Q: What is the target?

A: It is 2-amino-4-hydroxy-6-hydroxymethyldihydropteridine diphosphokinase, a folate synthesis enzyme, from Xylanibacter caecicola. The sequence may cover just one domain.

Q: The target reads: MNNIIISLGSNTDQARNIILAVKMIGEMFPFAEFTEALWTEPVGMKSEKFLNCLCHIKSRDDMAAVESNLKYIERCIGRTAENSMKGIIAIDIDILKFNDTRLHTGDWQRDYIQKLIKNISF

The starting design, a 63-residue minibinder, reads: KKLSKDIKKKIKEIIEKMDKMKLSKTTKKSIIRILRKVLENGDDDDEAPEQLEIFLEIIKEIL

The predicted pose of the binder on its target:
Amino acid sequence: MNNIIISLGSNTDQARNIILAVKMIGEMFPFAEFTEALWTEPVGMKSEKFLNCLCHIKSRDDMAAVESNLKYIERCIGRTAENSMKGIIAIDIDILKFNDTRLHTGDWQRDYIQKLIKNISF
Amino acid sequence: KKLSKDIKKKIKEIIEKMDKMKLSKTTKKSIIRILRKVLENGDDDDEAPEQLEIFLEIIKEIL
């Protein structure tokens, strides 16, 4: 059983898109546990504010399969490459940690991740 | 006042709809916490009541 931490972010229709992502992740991963959500300022782009949260999921799937499922959810919610180039992020779902392996290591320094990670049970 | 009553009704409808869904208790709690966070950031009284009702109707539809 793999322990996985993911991040969720949206800067357009933020509550709708985050709630839909939470619903779809919870349907796909029954033991998913989500943190509270935080409003954050965009970093490295001009855009509306982000709504962010973290999630801990448990799955027997390997990293590639989990990533494929999360990308499917992103597409269902409406993330497009065209909008992302314009700074419009319907939903962004990233694996931050897979078991003991950290991913997106630069992102771990962001304030919202440090605030929210302490709310995840180890 | 009317605003509070109509919003309260919409929130009850969302909760009732979620009770019929096969979602875990923790997922349902998370959705409610997100809704509360968004309503809190709606800035006191500055958001138009109709915008809040439309938002809650959209949330009900996606669930």

Where is the site?

A: It spans a target helix from Ala15 to Glu27 and a neighbouring stretch of loop and strand that includes Phe34, Glu36 and Trp39. The binder meets it mainly with its second and third helices. All structures and outcomes here are model predictions, not experimental findings.

Q: Taking the starting design as the baseline, what do the binder edits p.Asp19Lys and p.Glu53Ile do?

A: The mutant is more likely to bind, by the model, and becomes the baseline. Neither position, in the first and third helices respectively, keeps a contact with the target before or after. Binder Leu23 newly reaches target Gly26. Shedding acidic residues might help indirectly, but the contacts offer little explanation.

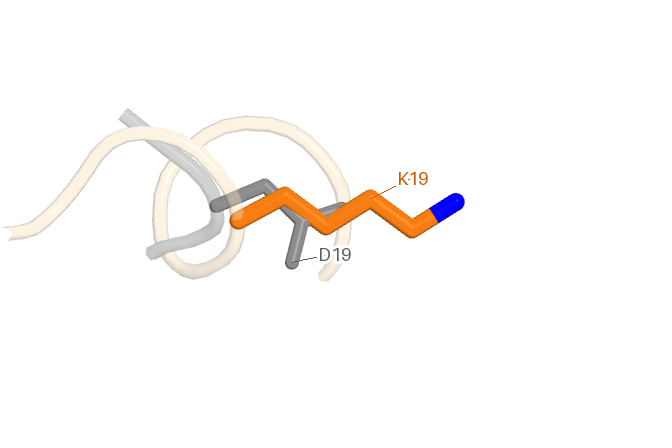
The p.Asp19Lys edit, with the old side chain gray and the new one orange; target residues, blue in close-ups, are too distant to appear. The close-ups each come from a single predicted structure, whose polar contacts are dashed; some don't hold up in repeat predictions, and the text doesn't count them.

Q: What about p.Ile34Tyr with p.Ile58Asp?

A: The model finds this mutant far less likely to bind and cannot place it with confidence. In the baseline, Ile34 of the second helix rests on target Ile18 and Ile19, and Ile58 of the third lies against target Arg16. Tyrosine may crowd that hydrophobic patch, or aspartate may remove useful nonpolar surface.

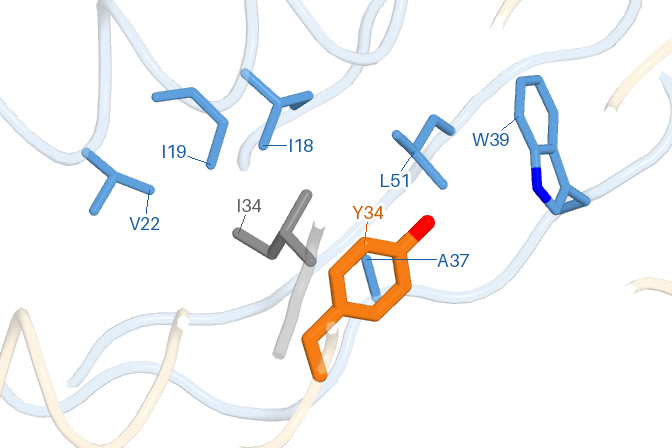
The p.Ile34Tyr edit among target Ile18, Ile19, Val22 and Ala37.

Q: And p.Lys37Ile with p.Leu63Phe?

A: Predicted binding becomes far less likely. Lys37, in the second helix, only grazes target Glu36 through Trp39, while the terminal Leu63 brushes target Ile19 and Lys23. The mutant has no reliable placement, and such light contacts do not explain so large a drop.

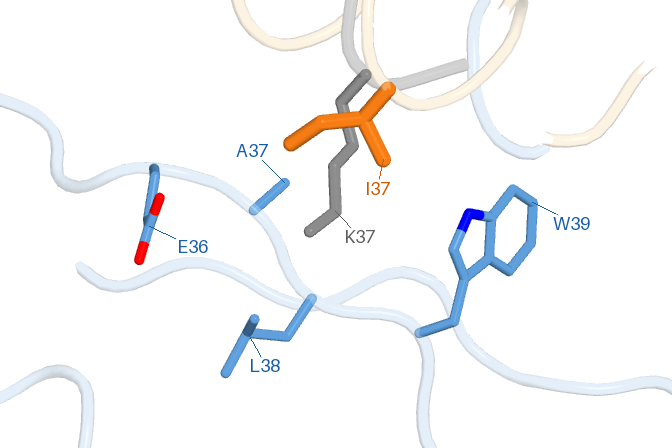
The p.Lys37Ile edit beside target Glu36 through Trp39.

Q: How does p.Asn41Lys fare alone?

A: It is about as likely to bind, by the model, so the baseline stays. Both side chains lie against target Trp39 from the second helix. Lysine's long hydrocarbon stem suits an aromatic ring, but its charge comes near target Lys49, which may cancel any benefit.

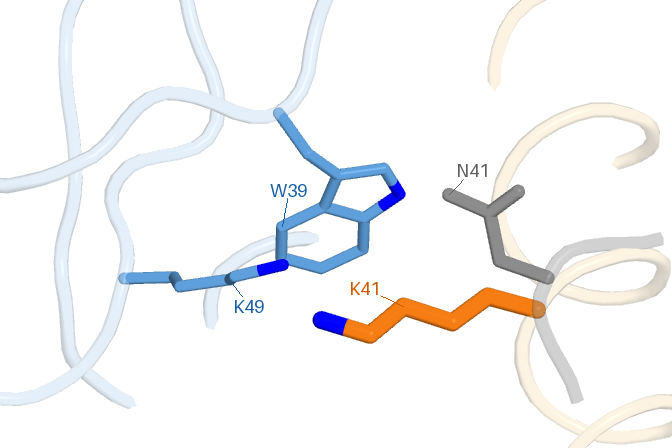
The p.Asn41Lys edit with target Trp39 and Lys49.

Q: What follows from p.Ser30Asp with p.Lys37Met?

A: The modelled chance of binding hardly moves, and neither edit is kept. In the second helix, Asp30 retains serine's contact with target Phe34 and adds a hydrogen bond to its backbone, while Met37 settles against target Ala37. Binder Leu35 and Leu63 gain contacts with target Ile19 and Lys23, respectively, but Asn41 leaves target Trp39 and Ile62 leaves target Ile19. Gains and losses seem to balance.

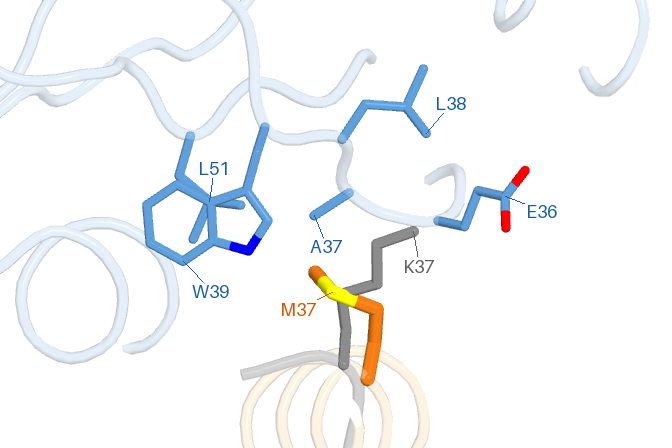
The p.Lys37Met edit near target Glu36 through Trp39, and Leu51.

Q: How about p.Leu23Tyr, p.Ser30Ala and p.Arg33Ala?

A: This mutant is less likely to bind, by the model. Loop residue 23 trades target Gly26 for Lys23 while keeping Glu27, and Ala30 still touches target Phe34. Ala33 loses arginine's contact with target Glu36 and its hydrogen bond to the target Phe34 backbone. Binder Thr26 gains a hydrogen bond to the backbone of target Ala32, but Met21 leaves target Lys23. No single edit can be blamed.

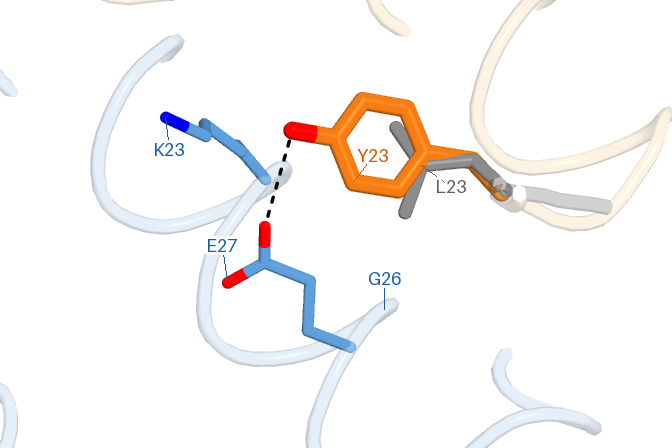
The p.Leu23Tyr edit with target Lys23, Gly26 and Glu27.

Q: What happens with p.Ile31Ser, p.Ile34Leu and p.Leu63Phe?

A: The predicted likelihood of binding falls sharply, leaving the binder's position uncertain. Baseline Ile31 and Ile34 together cover target Ile18, Ile19 and Val22. Serine is small and polar for that greasy surface, and leucine branches differently from isoleucine. Either could disturb the fit, though Phe63 may also contribute.

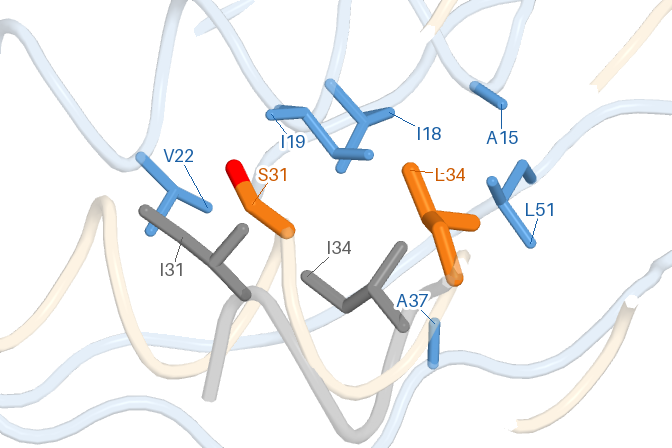
The p.Ile34Leu and p.Ile31Ser edits, overlaid on the baseline's pose, near target Ile18, Ile19 and Val22.

Q: What does p.Phe55Leu do?

A: By the model, it makes binding more likely, and it joins the baseline. Both residues touch target Ala15 from the third helix. The partner is unchanged, so the contacts give no clear reason; perhaps the smaller leucine fits more comfortably while remaining hydrophobic.

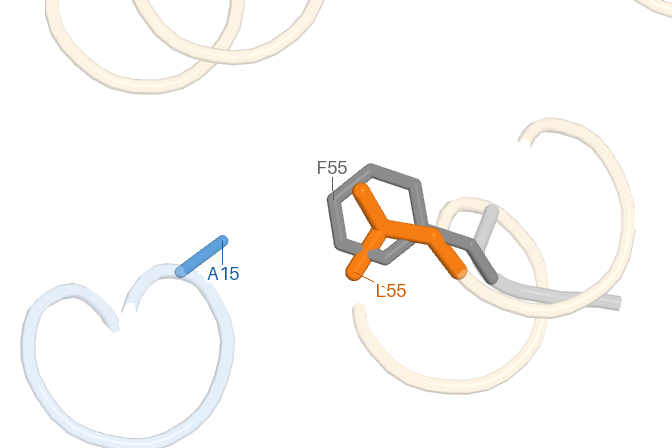
The p.Phe55Leu edit beside target Ala15.

Q: And p.Arg33Gly, p.Asn41Lys and p.Gly42Ala, all in the second helix?

A: The model rates this mutant more likely to bind, and all three edits carry forward. Gly33 gives up arginine's contact with target Glu36, and binder Lys37 now forms a salt bridge with that glutamate. Lys41 keeps the contact with target Trp39, while position 42 stays off the target. Removing arginine may free the glutamate for Lys37, and alanine may steady the helix, but the credit belongs to the set.

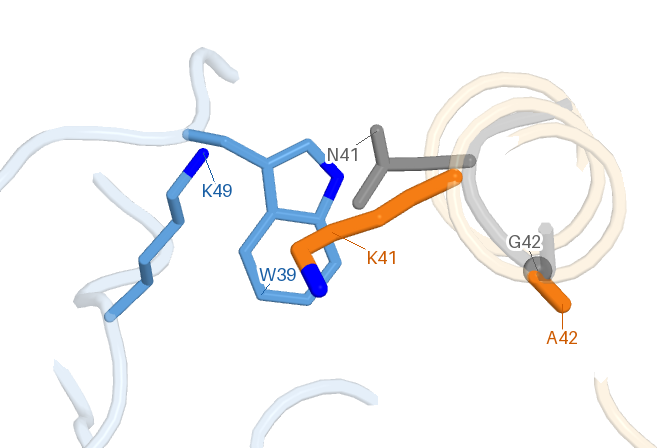
The p.Asn41Lys and p.Gly42Ala edits near target Trp39 and Lys49.

Q: What comes of p.Ser30Ile, p.Ile31Tyr and p.Lys37Val?

A: Binding is far less likely in the prediction, which yields no trustworthy arrangement. Baseline Lys37 pairs with target Glu36, lies along target Ala37 and Trp39, and has a backbone hydrogen bond with the latter. Valine lacks its charge and reach. Larger residues at 30 and 31 may also crowd target Phe34, Ile19 and Val22.

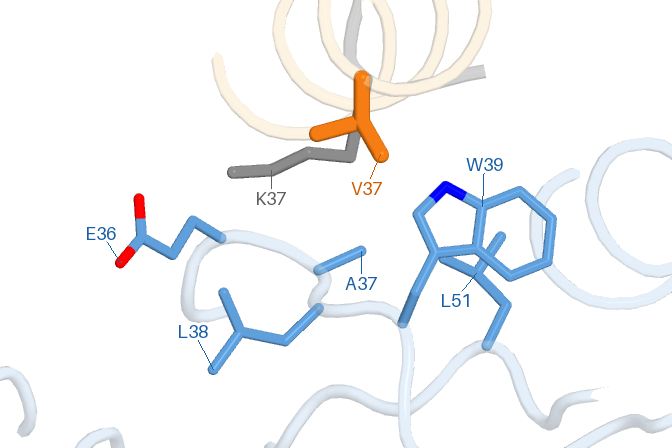
The p.Lys37Val edit beside target Glu36 through Trp39, and Leu51.

Q: What about p.Thr26Gly?

A: The modelled likelihood of binding is essentially unchanged, and threonine stays. Early in the second helix, it only skims target Ala32. Glycine drops that contact, and binder Leu23 loses its touch on target Lys23, suggesting that neither matters much.

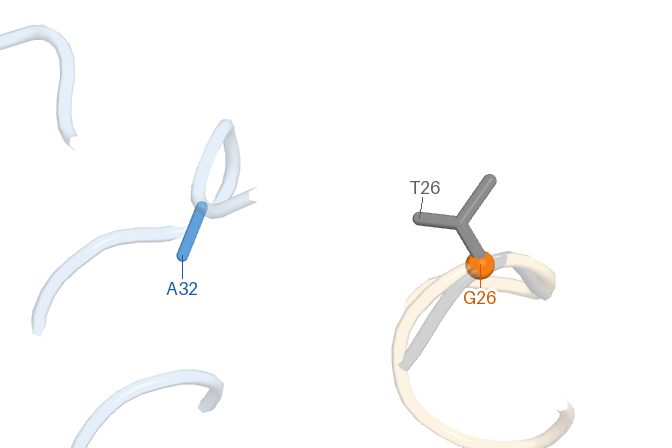
The p.Thr26Gly edit beside target Ala32.

Q: How do p.Leu23Asp, p.Ile58Trp and p.Ile59Val fare?

A: They leave the design far less likely to bind, by the model. Asp23 forms a salt bridge with target Lys23 but sits near the like charge of target Glu27. Trp58 touches target Asp13 instead of Arg16, and Val59 keeps target Ile19 but loses Ala15 and Arg16.

Binder Lys41 reaches target Lys49, yet Ile31 leaves target Val22, Lys37 stops lying against target Trp39, and Ile62 loses its backbone hydrogen bond to target Lys23. The new salt bridge apparently cannot repay such widespread loosening.

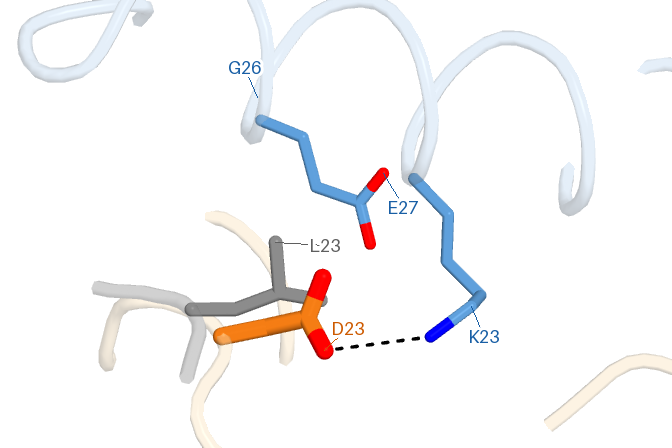
The p.Leu23Asp edit with target Lys23, Gly26 and Glu27.

Q: And p.Leu23His, p.Val38Lys and p.Lys41His?

A: The model considers binding much less likely and settles on no dependable complex. In the baseline, these positions touch target Lys23, Gly26 and Glu27, target Ala15, and target Trp39, respectively. Replacing the second helix's Val38 with lysine may force a charge into a nonpolar contact, though either histidine could also matter.

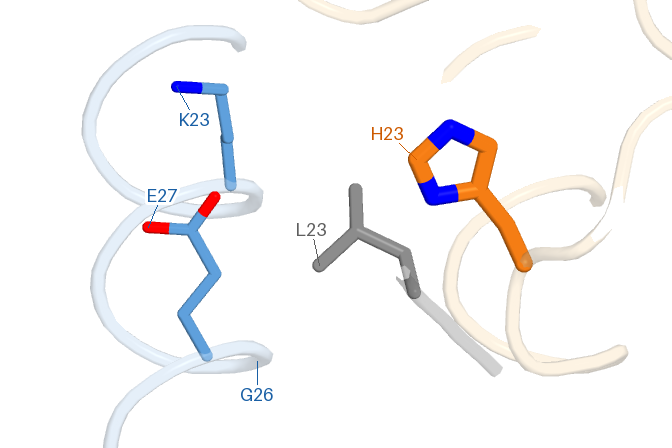
The p.Leu23His edit near target Lys23, Gly26 and Glu27.

Q: What do p.Ser30Ala, p.Leu35Lys and p.Ile59Tyr do?

A: This mutant's predicted chance of binding is far lower, and its placement is unresolved. Baseline Ile59 fits against target Ala15, Arg16 and Ile19, where tyrosine may be too bulky. Leu35 has no lasting target contact, but lysine there might disturb the binder's own core. Alanine at 30 seems milder, having kept the target Phe34 contact earlier.

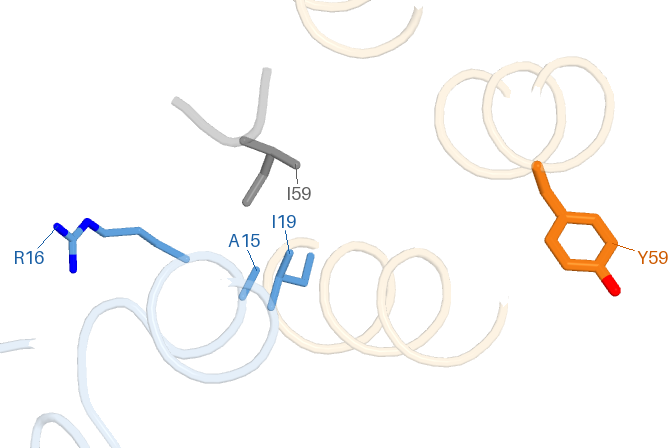
The p.Ile59Tyr edit, overlaid on the baseline's pose, beside target Ala15, Arg16 and Ile19.

Q: How about p.Leu23Gln, p.Ile34Arg and p.Lys41Val?

A: Far less likely to bind is the model's verdict, with no clear docking position. Arginine would put a long, charged side chain where Ile34 meets target Ile18 and Ile19, a plausible mismatch. The other edits alter contacts around target Glu27 and Trp39, so the cause is not isolated.

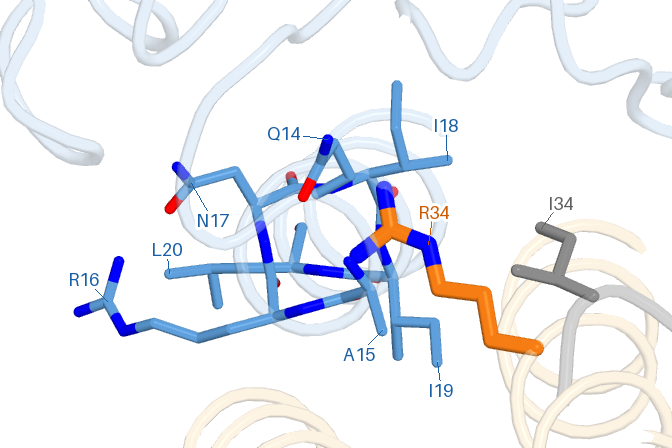
The p.Ile34Arg edit, overlaid on the baseline's pose, beside target Gln14 through Leu20.

Q: What happens with p.Leu23Tyr and p.Ile34Ala?

A: The pair makes binding far less likely, by the model, and no convincing complex emerges. Tyr23 appeared earlier in a mutant that still docked, which points suspicion toward Ala34. Its methyl group may be too short to cover target Ile18 and Ile19.

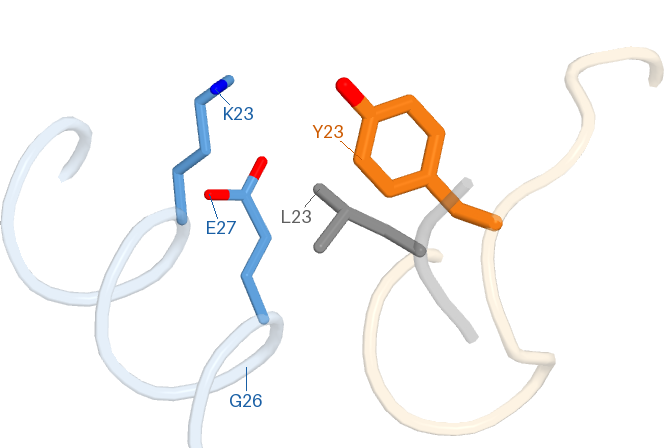
The p.Leu23Tyr edit beside target Lys23, Gly26 and Glu27.

Q: And p.Thr26Met, p.Ser30Phe and p.Ile62Phe?

A: The computed likelihood of binding drops steeply, and the model cannot seat the binder reliably. All three edits add bulk. Baseline Thr26 and Ser30 lie by target Ala32 and Phe34. Ile62, late in the third helix, touches target Arg16, Ile19 and Leu20, with a backbone hydrogen bond to target Lys23. Crowding at either place is plausible.

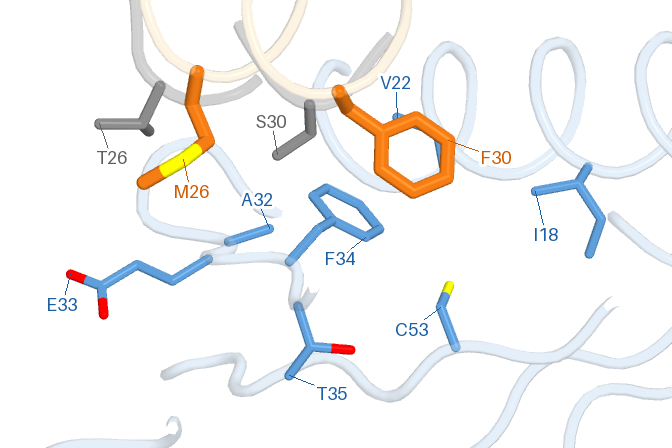
The p.Ser30Phe and p.Thr26Met edits near target Val22, Ala32 and Phe34.

Q: What does p.Ile34Ala do alone?

A: It is far less likely to bind, by the model, and lacks a credible placement. Shortening this one side chain is enough, so isoleucine's hydrophobic fit against target Ile18 and Ile19 appears central to the interface.

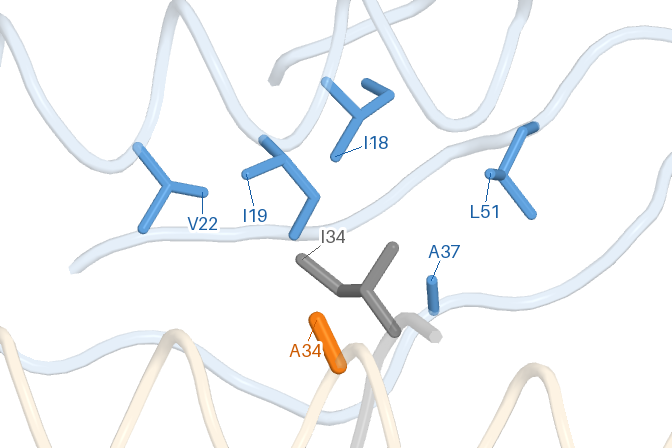
The p.Ile34Ala edit among target Ile18, Ile19, Val22, Ala37 and Leu51.

Q: Which design comes out best?

A: The baseline carrying p.Asp19Lys, p.Arg33Gly, p.Asn41Lys, p.Gly42Ala, p.Glu53Ile and p.Phe55Leu. By the model, it is far more likely to bind than the starting design, and its interface is predicted with confidence.

Its sequence is: KKLSKDIKKKIKEIIEKMKKMKLSKTTKKSIIGILRKVLEKADDDDEAPEQLIILLEIIKEIL

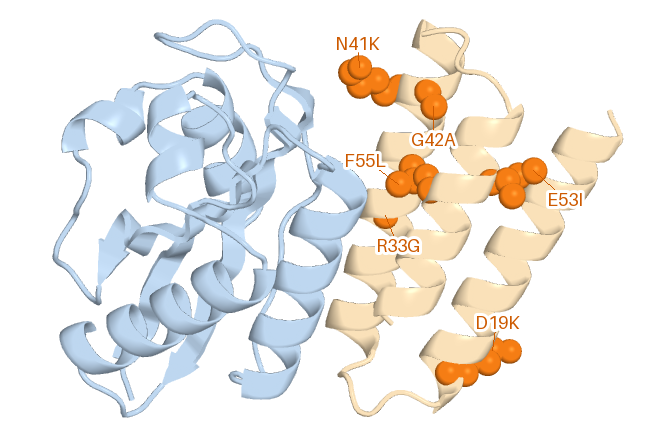
The final complex, with the target pale blue, the binder pale orange and side chains that differ from the start as orange spheres.

Q: What does this target want from a binder?

A: The predictions favor medium-sized aliphatic side chains around target Ile19 and its helix: binder Ile31, Ile34, Val38, Leu55, Ile58, Ile59 and Ile62. Single edits support isoleucine over alanine at 34 and leucine over phenylalanine at 55; the rest is inferred from contacts and combined edits.

At the edges, they favor binder Leu23 against target Lys23, Gly26 and Glu27, a small residue at 30 beside target Phe34, and Lys37 reaching target Glu36 and Trp39. Binder position 41 accepts asparagine or lysine against target Trp39, and position 26 tolerates glycine.

They argue against shrinking the central hydrophobic side chains, swapping them for bulky aromatics, or putting charges among them, even when a salt bridge is gained elsewhere.